User: The target is the TATA-box-binding protein of Cenarchaeum symbiosum: MLDPRTRPRVVNVVSTSDLVQRVSAKKMAAMPCCMYDEAVYGGRCGYIKTPGMQGRVTVFISGKMISVGARSVRASFGQLHEARLHLVRNGAAGDCKIRPVVRNIVATVDAGRNVPIDRISSRMPGAVYDPGSFPGMILKGLDSCSFLVFASGKMVIAGAKSPDELRRSSFDLLTRLNNAGA

The starting antibody Fv, numbered sequentially along each chain, is: VH: EVQLVESGGGLVKPGGSLRLSCAASGFTFSSYWMHWVRQAPGKGLEWVGEIIPIFGYTNYNEKFKSRFTISLDNSKNTLYLQMGSLRAEDTAVYYCARYYYGSGSYYFDYWGQGTTVTVSS VL: DIVMTQSPDSLAVSLGERATISCKASQSVDYSGDSYMNWYQQKPGQPPKLLIYAASDLESGIPARFSGSGSGTDFTLTISSLEPEDFATYYCQQSHEDPFTFGQGTKLEIK

Predicted structure:
């Protein structure tokens, strides 16, 4: 029996916010820690990575921002706030406040043992398992979460929008695997 | 609010290629299974395949697997269908659709308006 | 592949009357007490619209005159009192296993 209370480890958080103003492409092209190239993505965005960021922030000319690569919600929101400050300090945007929103949490779960995905996949509705194409079993979960399960017992949970939703999804995944004979 | 907008349809000769796009907004693109479904003129609906954006894993109706490729660009929240070796029977409206798991079932909760592909000499 | 067969292919019904559409799967679409069966409505020039999921659960915003029933291989969509906006084509769809498949459609026409 897998332990349904095994804590997932967060490996990526996607969050967004809106500066509610246009961002200067010219200023982004000139500022430090920012990659902007008019030939990339039609010149519609730049990428900010300062030394303190775990990941990076994509900044659109429209003022929308996407934070990726942070390993916690706090760090993901911190990246958006740091990107806003960086844009303001370099004159690419006017001073403003932002309200970050979590869009996706990706986490891992390790069962600590092998999982017999070749035997149980037929007993799990919506499971996709084709080892000739991909070695893992793919499941749809609750509340838009998705699961990836490997025979090694390593697992990935994606699509959670909060830490609480992530915990529920992890519990759901491990419970379903147990019920299928894991 | 959820929006799915297909584009890239048009007239193409048999044996030709075409890439369809589906721009998604109003939801977390990486969290959902995204699908292509087609409908030939005067005919029913036919499932083409799916992708989960966060993992990039694709799965196809075997009928199309050798000729069609589903891909995505997470930075643009855009789903693609690359169609090759097109035939007259591929003439259809092509829809992208969002798929949702809830209450022990799977269903398509949002559909785009579709883009028309016509394969003709 | 699971073949979904609807009957009838077309149906003519008067306003205010009851319509019943049947869908039969070539094998069970049930798992753990849930039916992986959905119903969609499609009007000309429009994409499909979800009506019913899990055989009998009404989607948000769908009028209560629509209902679904059945399990296993035999399913029914019922419209209790037809309104003018209900004249459309209806599709059942299974999501139990790949490839996902649709019924051939039932065209509901004014009598």

Reply: Every structure and shift in binding here is a prediction, not a measurement.

User: What do heavy Ser31→Asn, heavy Tyr101→Thr and light Tyr31→Gln do?

Reply: The design fares as poorly in silico as the start, which remains the reference. Neither has a reliable placement on the target, so contacts cannot be compared.

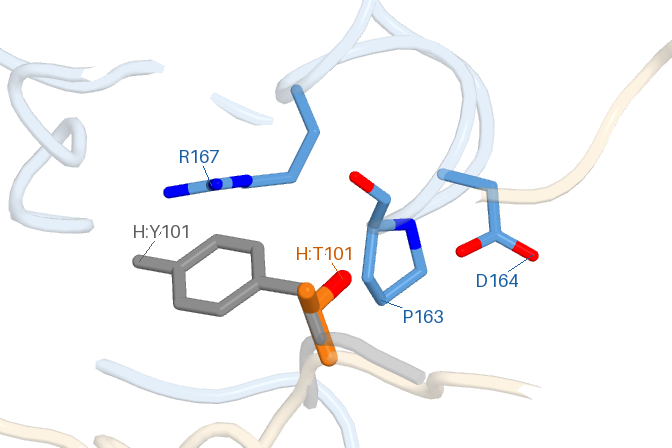
Heavy Tyr101→Thr near target Pro163, Asp164 and Arg167, old binder overlaid on the new pose, with the old side chain gray, the new orange and the target blue. These views use one predicted model apiece and draw its polar contacts as dashes; the discussion ignores those that don't recur across predictions.

User: And heavy Phe55→Trp with heavy Tyr57→His?

Reply: Predicted affinity stays equally poor. Exchanging these rings leaves the binding mode unresolved, and the reference stands.

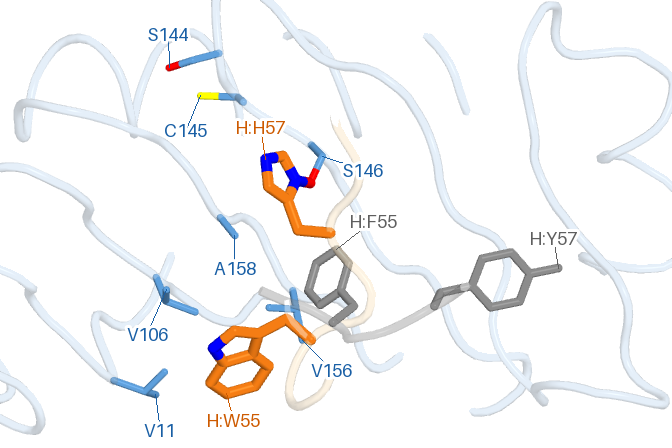
Heavy Phe55→Trp and Tyr57→His near target Ser146, Val156 and Ala158.

User: How about heavy Ser31→His, heavy Phe55→Tyr and light Tyr31→Phe?

Reply: This design ties with the reference by the score. It still docks uncertainly, and nothing is kept.

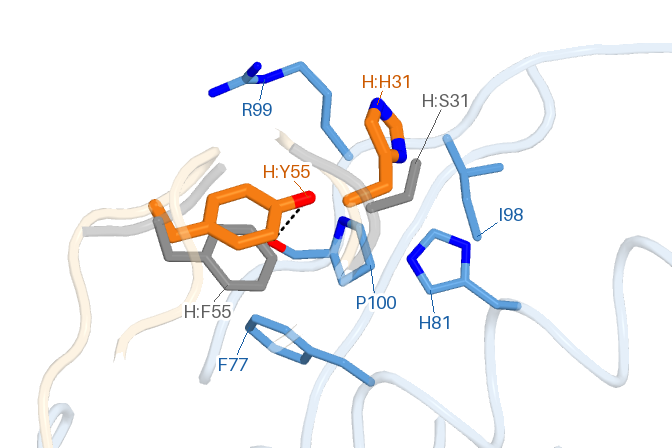
Heavy Phe55→Tyr and Ser31→His near target Phe77, His81 and Arg99, old binder overlaid on the new pose.

User: What about heavy Ser30→Asp, Asn59→Lys and Tyr100→Ser?

Reply: Predicted affinity rises sharply, and this becomes the reference. The antibody now adopts a well-defined pose, yet none of the new residues consistently touches the target. Removing a bulky ring at heavy 100 might let CDR-H3 settle, but the three changes cannot be separated.

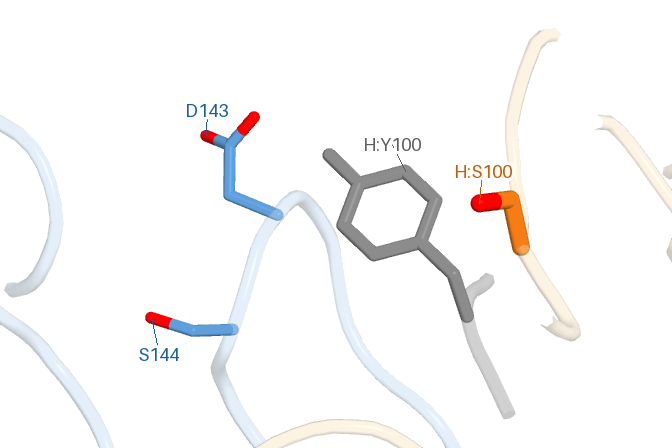
Heavy Tyr100→Ser near target Asp143 and Ser144.

User: What happens with heavy Tyr57→Arg and Ser100→Tyr?

Reply: Predicted affinity falls steeply, so both are discarded. The defined pose disappears, including the packing of heavy Tyr57 against target Val128, Asp130 and Ile138. Arginine may suit that partly hydrophobic patch poorly, the restored bulk at heavy 100 may interfere, or both.

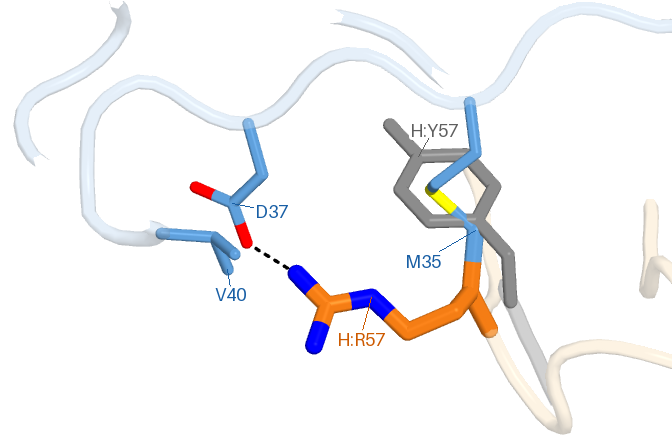
Heavy Tyr57→Arg near target Met35, Asp37 and Val40, old binder overlaid on the new pose.

User: And heavy Asp30→Ser, Ser31→Thr and Tyr110→His, with light Tyr31→Phe?

Reply: The design slightly outperforms the reference in silico and replaces it. Heavy 31 keeps its hydrogen bond to target Lys161 while its packing shifts from target Ser144 to Gly159. Light 31 still lies against target Arg123, Met124 and Pro125, and adds Ala180. Heavy 30 and 110 make no lasting contact before or after. The altered packing may help, though no change is isolated.

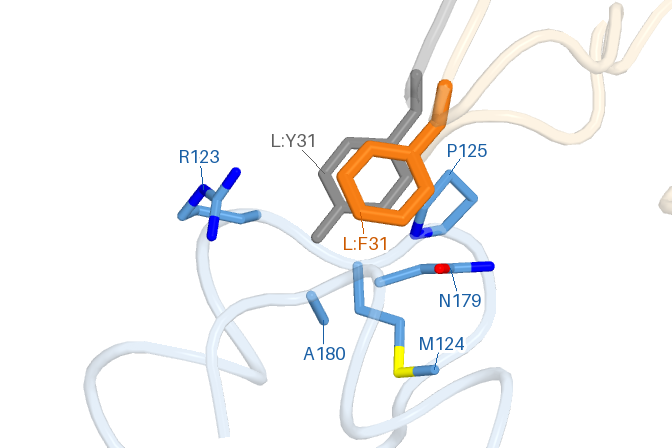
Light Tyr31→Phe near target Arg123, Met124, Pro125 and Ala180.

User: What follows from heavy Ile54→Phe, heavy Ser100→Thr and light Phe31→Tyr?

Reply: Predicted affinity decreases, and the reference holds. Heavy Phe54 keeps target Ala158 and adds Val106, heavy Thr100 grazes target Asp143 as well as Lys140, and light Tyr31 loses target Ala180. The larger ring at heavy 54 may fit awkwardly despite reaching further.

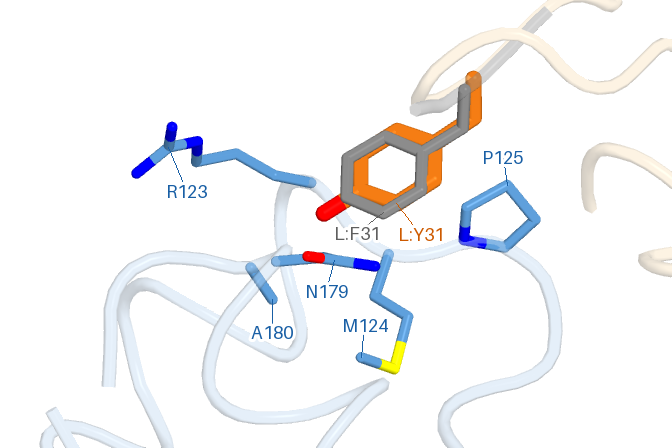
Light Phe31→Tyr near target Arg123, Met124, Pro125 and Ala180.

User: What about heavy Ser100→Thr and Ser103→Thr with light Phe31→Tyr?

Reply: Predicted affinity is about unchanged, so the reference stays. Heavy 100 still brushes target Lys140, and heavy 103 has no stable contact either way. Light 31 loses target Ala180, and heavy Tyr101 loses its hydrogen bond to target Arg176. Since the previous design shares two of these changes, heavy Phe54 looks the likelier cause of that decline.

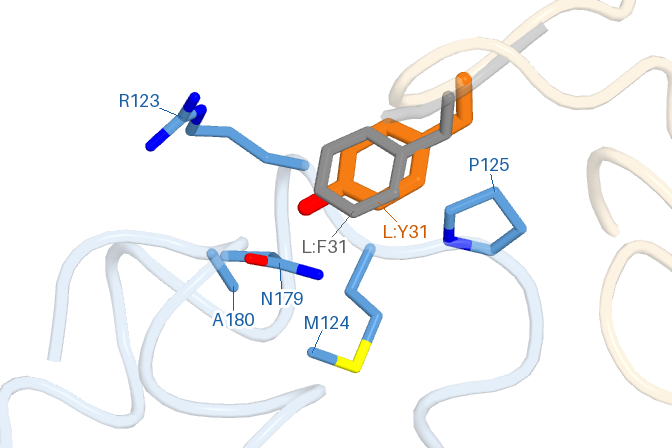
Light Phe31→Tyr beside target Arg123, Pro125 and Ala180.

User: And heavy Ser100→Asp with light Phe31→Tyr?

Reply: This design is far inferior by the score and is dropped. Heavy Asp100 only skims target Lys140, as serine does. Light 31 loses target Met124 and Ala180, and the bond from heavy Tyr101 to target Arg176 goes again. Light Tyr31 is tolerated in the previous design, so aspartate is the suspect, perhaps because its charge is costly to bury or repels target Asp143.

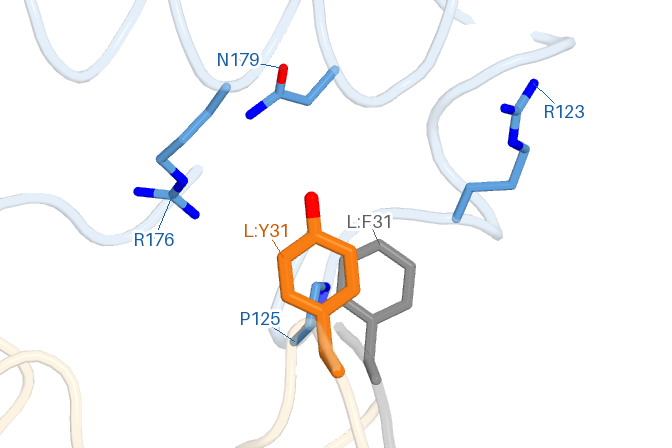
Light Phe31→Tyr near target Arg123, Pro125 and Arg176, old binder overlaid on the new pose.

User: How do heavy Glu50→Gln, heavy Ser100→Thr and light Phe31→Tyr fare?

Reply: They come out roughly level in silico and are not kept. Heavy 50 gives up a faint contact with target Val128, while heavy 100 gains one with target Asp143. Light 31 again loses target Ala180, and heavy Tyr101 its bond to target Arg176.

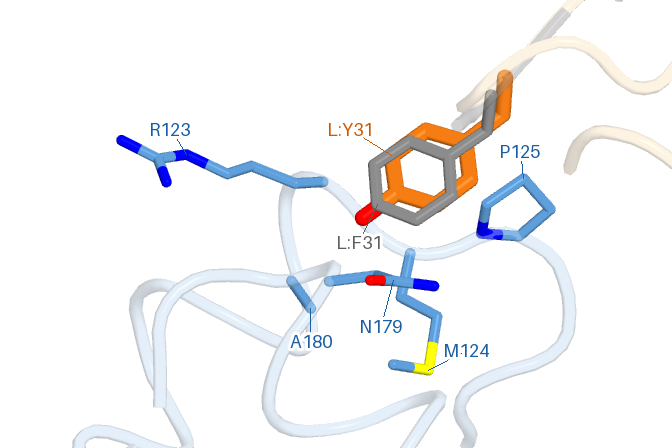
Light Phe31→Tyr beside target Met124, Pro125 and Ala180.

User: And heavy Glu50→Met, heavy Ser100→Thr and light Phe31→Tyr?

Reply: Predicted affinity increases slightly, making this the reference. The contacts shift as in the glutamine design, which differs only at heavy 50, so methionine appears to supply the edge. It has no persistent target contact to explain this, though it might pack better within the antibody.

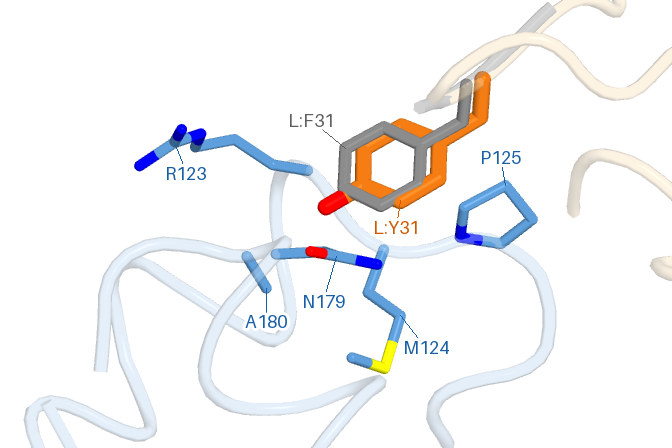
Light Phe31→Tyr with target Arg123, Met124, Pro125 and Ala180.

User: What do heavy Met50→Glu and Lys59→Arg do?

Reply: The design probably underperforms in silico, and the reference stands. Heavy Arg59 now rests against target Val128 and heavy Glu50 grazes it, where neither predecessor holds a contact. However, heavy Tyr32 loses target Asp143 and heavy Phe55 loses target Phe134, which may outweigh those gains.

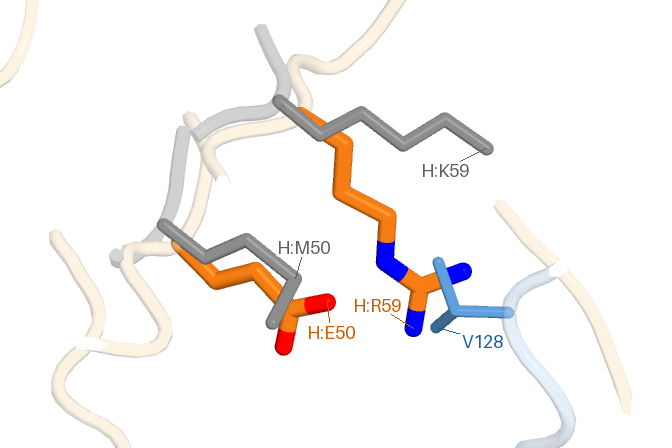
Heavy Lys59→Arg and Met50→Glu near target Val128.

User: How about heavy Thr28→Glu and Met50→Glu?

Reply: Predicted affinity falls slightly, so neither is kept. Heavy 28 goes from a glancing contact with target Arg103 to a salt bridge, and heavy Glu50 again brushes target Val128. Salt bridges compete with water, and this one may not repay the loss of methionine.

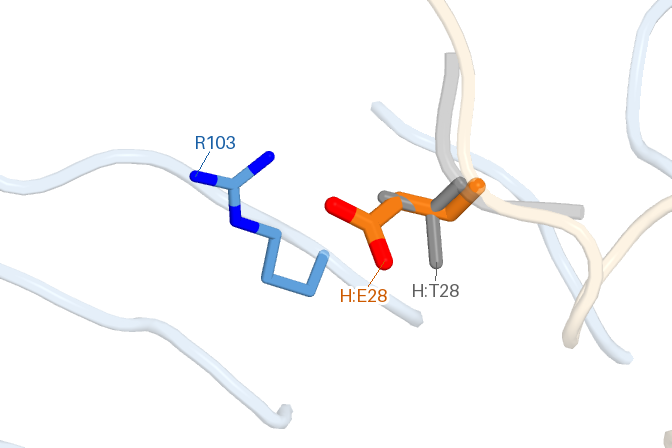
Heavy Thr28→Glu near target Arg103.

User: And heavy Met50→Glu with light Ser95→Tyr?

Reply: The design is inferior by the score, and the reference remains. Light 95 trades a marginal contact with target Pro125 for one with Gly126, and heavy Glu50 skims target Val128. Heavy Phe55 gains target Val156, and new hydrogen bonds join heavy Tyr57 to target Asp130 and light Tyr31 to the backbone of target Arg123.

But heavy Tyr99 loses target Lys140, and heavy Tyr106 loses both its packing and its backbone hydrogen bond with target Pro125. The added ring may displace CDR-H3, although heavy Glu50 could share the blame.

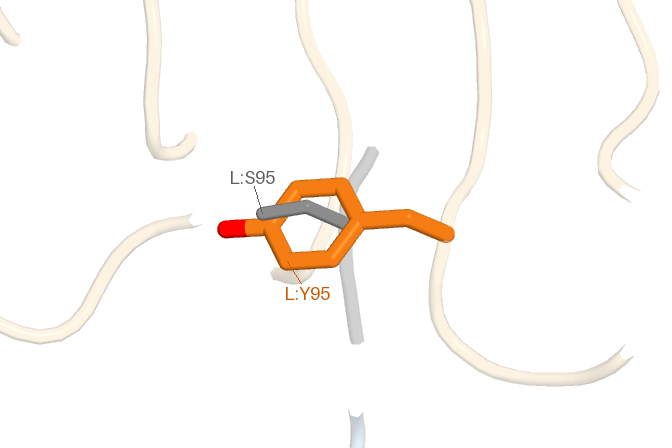
Light Ser95→Tyr, with no target residue near enough to draw.

User: Which design is best overall, and what does this target want?

Reply: The best is the reference carrying heavy Met50: VH: EVQLVESGGGLVKPGGSLRLSCAASGFTFSTYWMHWVRQAPGKGLEWVGMIIPIFGYTKYNEKFKSRFTISLDNSKNTLYLQMGSLRAEDTAVYYCARYTYGSGSYYFDHWGQGTTVTVSS VL: DIVMTQSPDSLAVSLGERATISCKASQSVDYSGDSYMNWYQQKPGQPPKLLIYAASDLESGIPARFSGSGSGTDFTLTISSLEPEDFATYYCQQSHEDPFTFGQGTKLEIK

It far outperforms the start in silico and has a confidently modelled interface. Its net changes are heavy Ser31→Thr, Glu50→Met, Asn59→Lys, Tyr100→Thr and Tyr110→His.

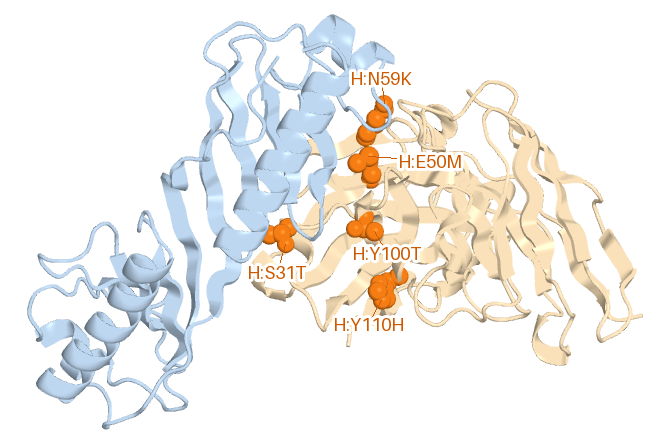
The final complex, target pale blue and binder pale orange, with side chains that differ from the start as orange spheres.

The predictions favor a largely aromatic interface. Heavy Trp33, Ile52, Phe55 and Tyr57 cover the hydrophobic patch around target Ile138, with heavy Ile54 against target Ala158. Heavy Tyr99, Tyr101 and Tyr106 gather around target Lys140, while heavy Tyr106 and light Tyr31, Tyr36 and His96 meet target Pro125. Hydrogen bonds run from heavy Thr31, Trp33 and Tyr106 to target Lys161, Ser146 and Arg176, respectively.

Behind those contacts, the predictions favor a small, neutral serine or threonine at heavy 100 and, modestly, methionine at heavy 50. Light 31 accepts tyrosine or phenylalanine. Judging from combined changes, they disfavor tyrosine or aspartate at heavy 100, arginine at heavy 57, and large rings at heavy 54 or light 95, even where a ring brings new contacts.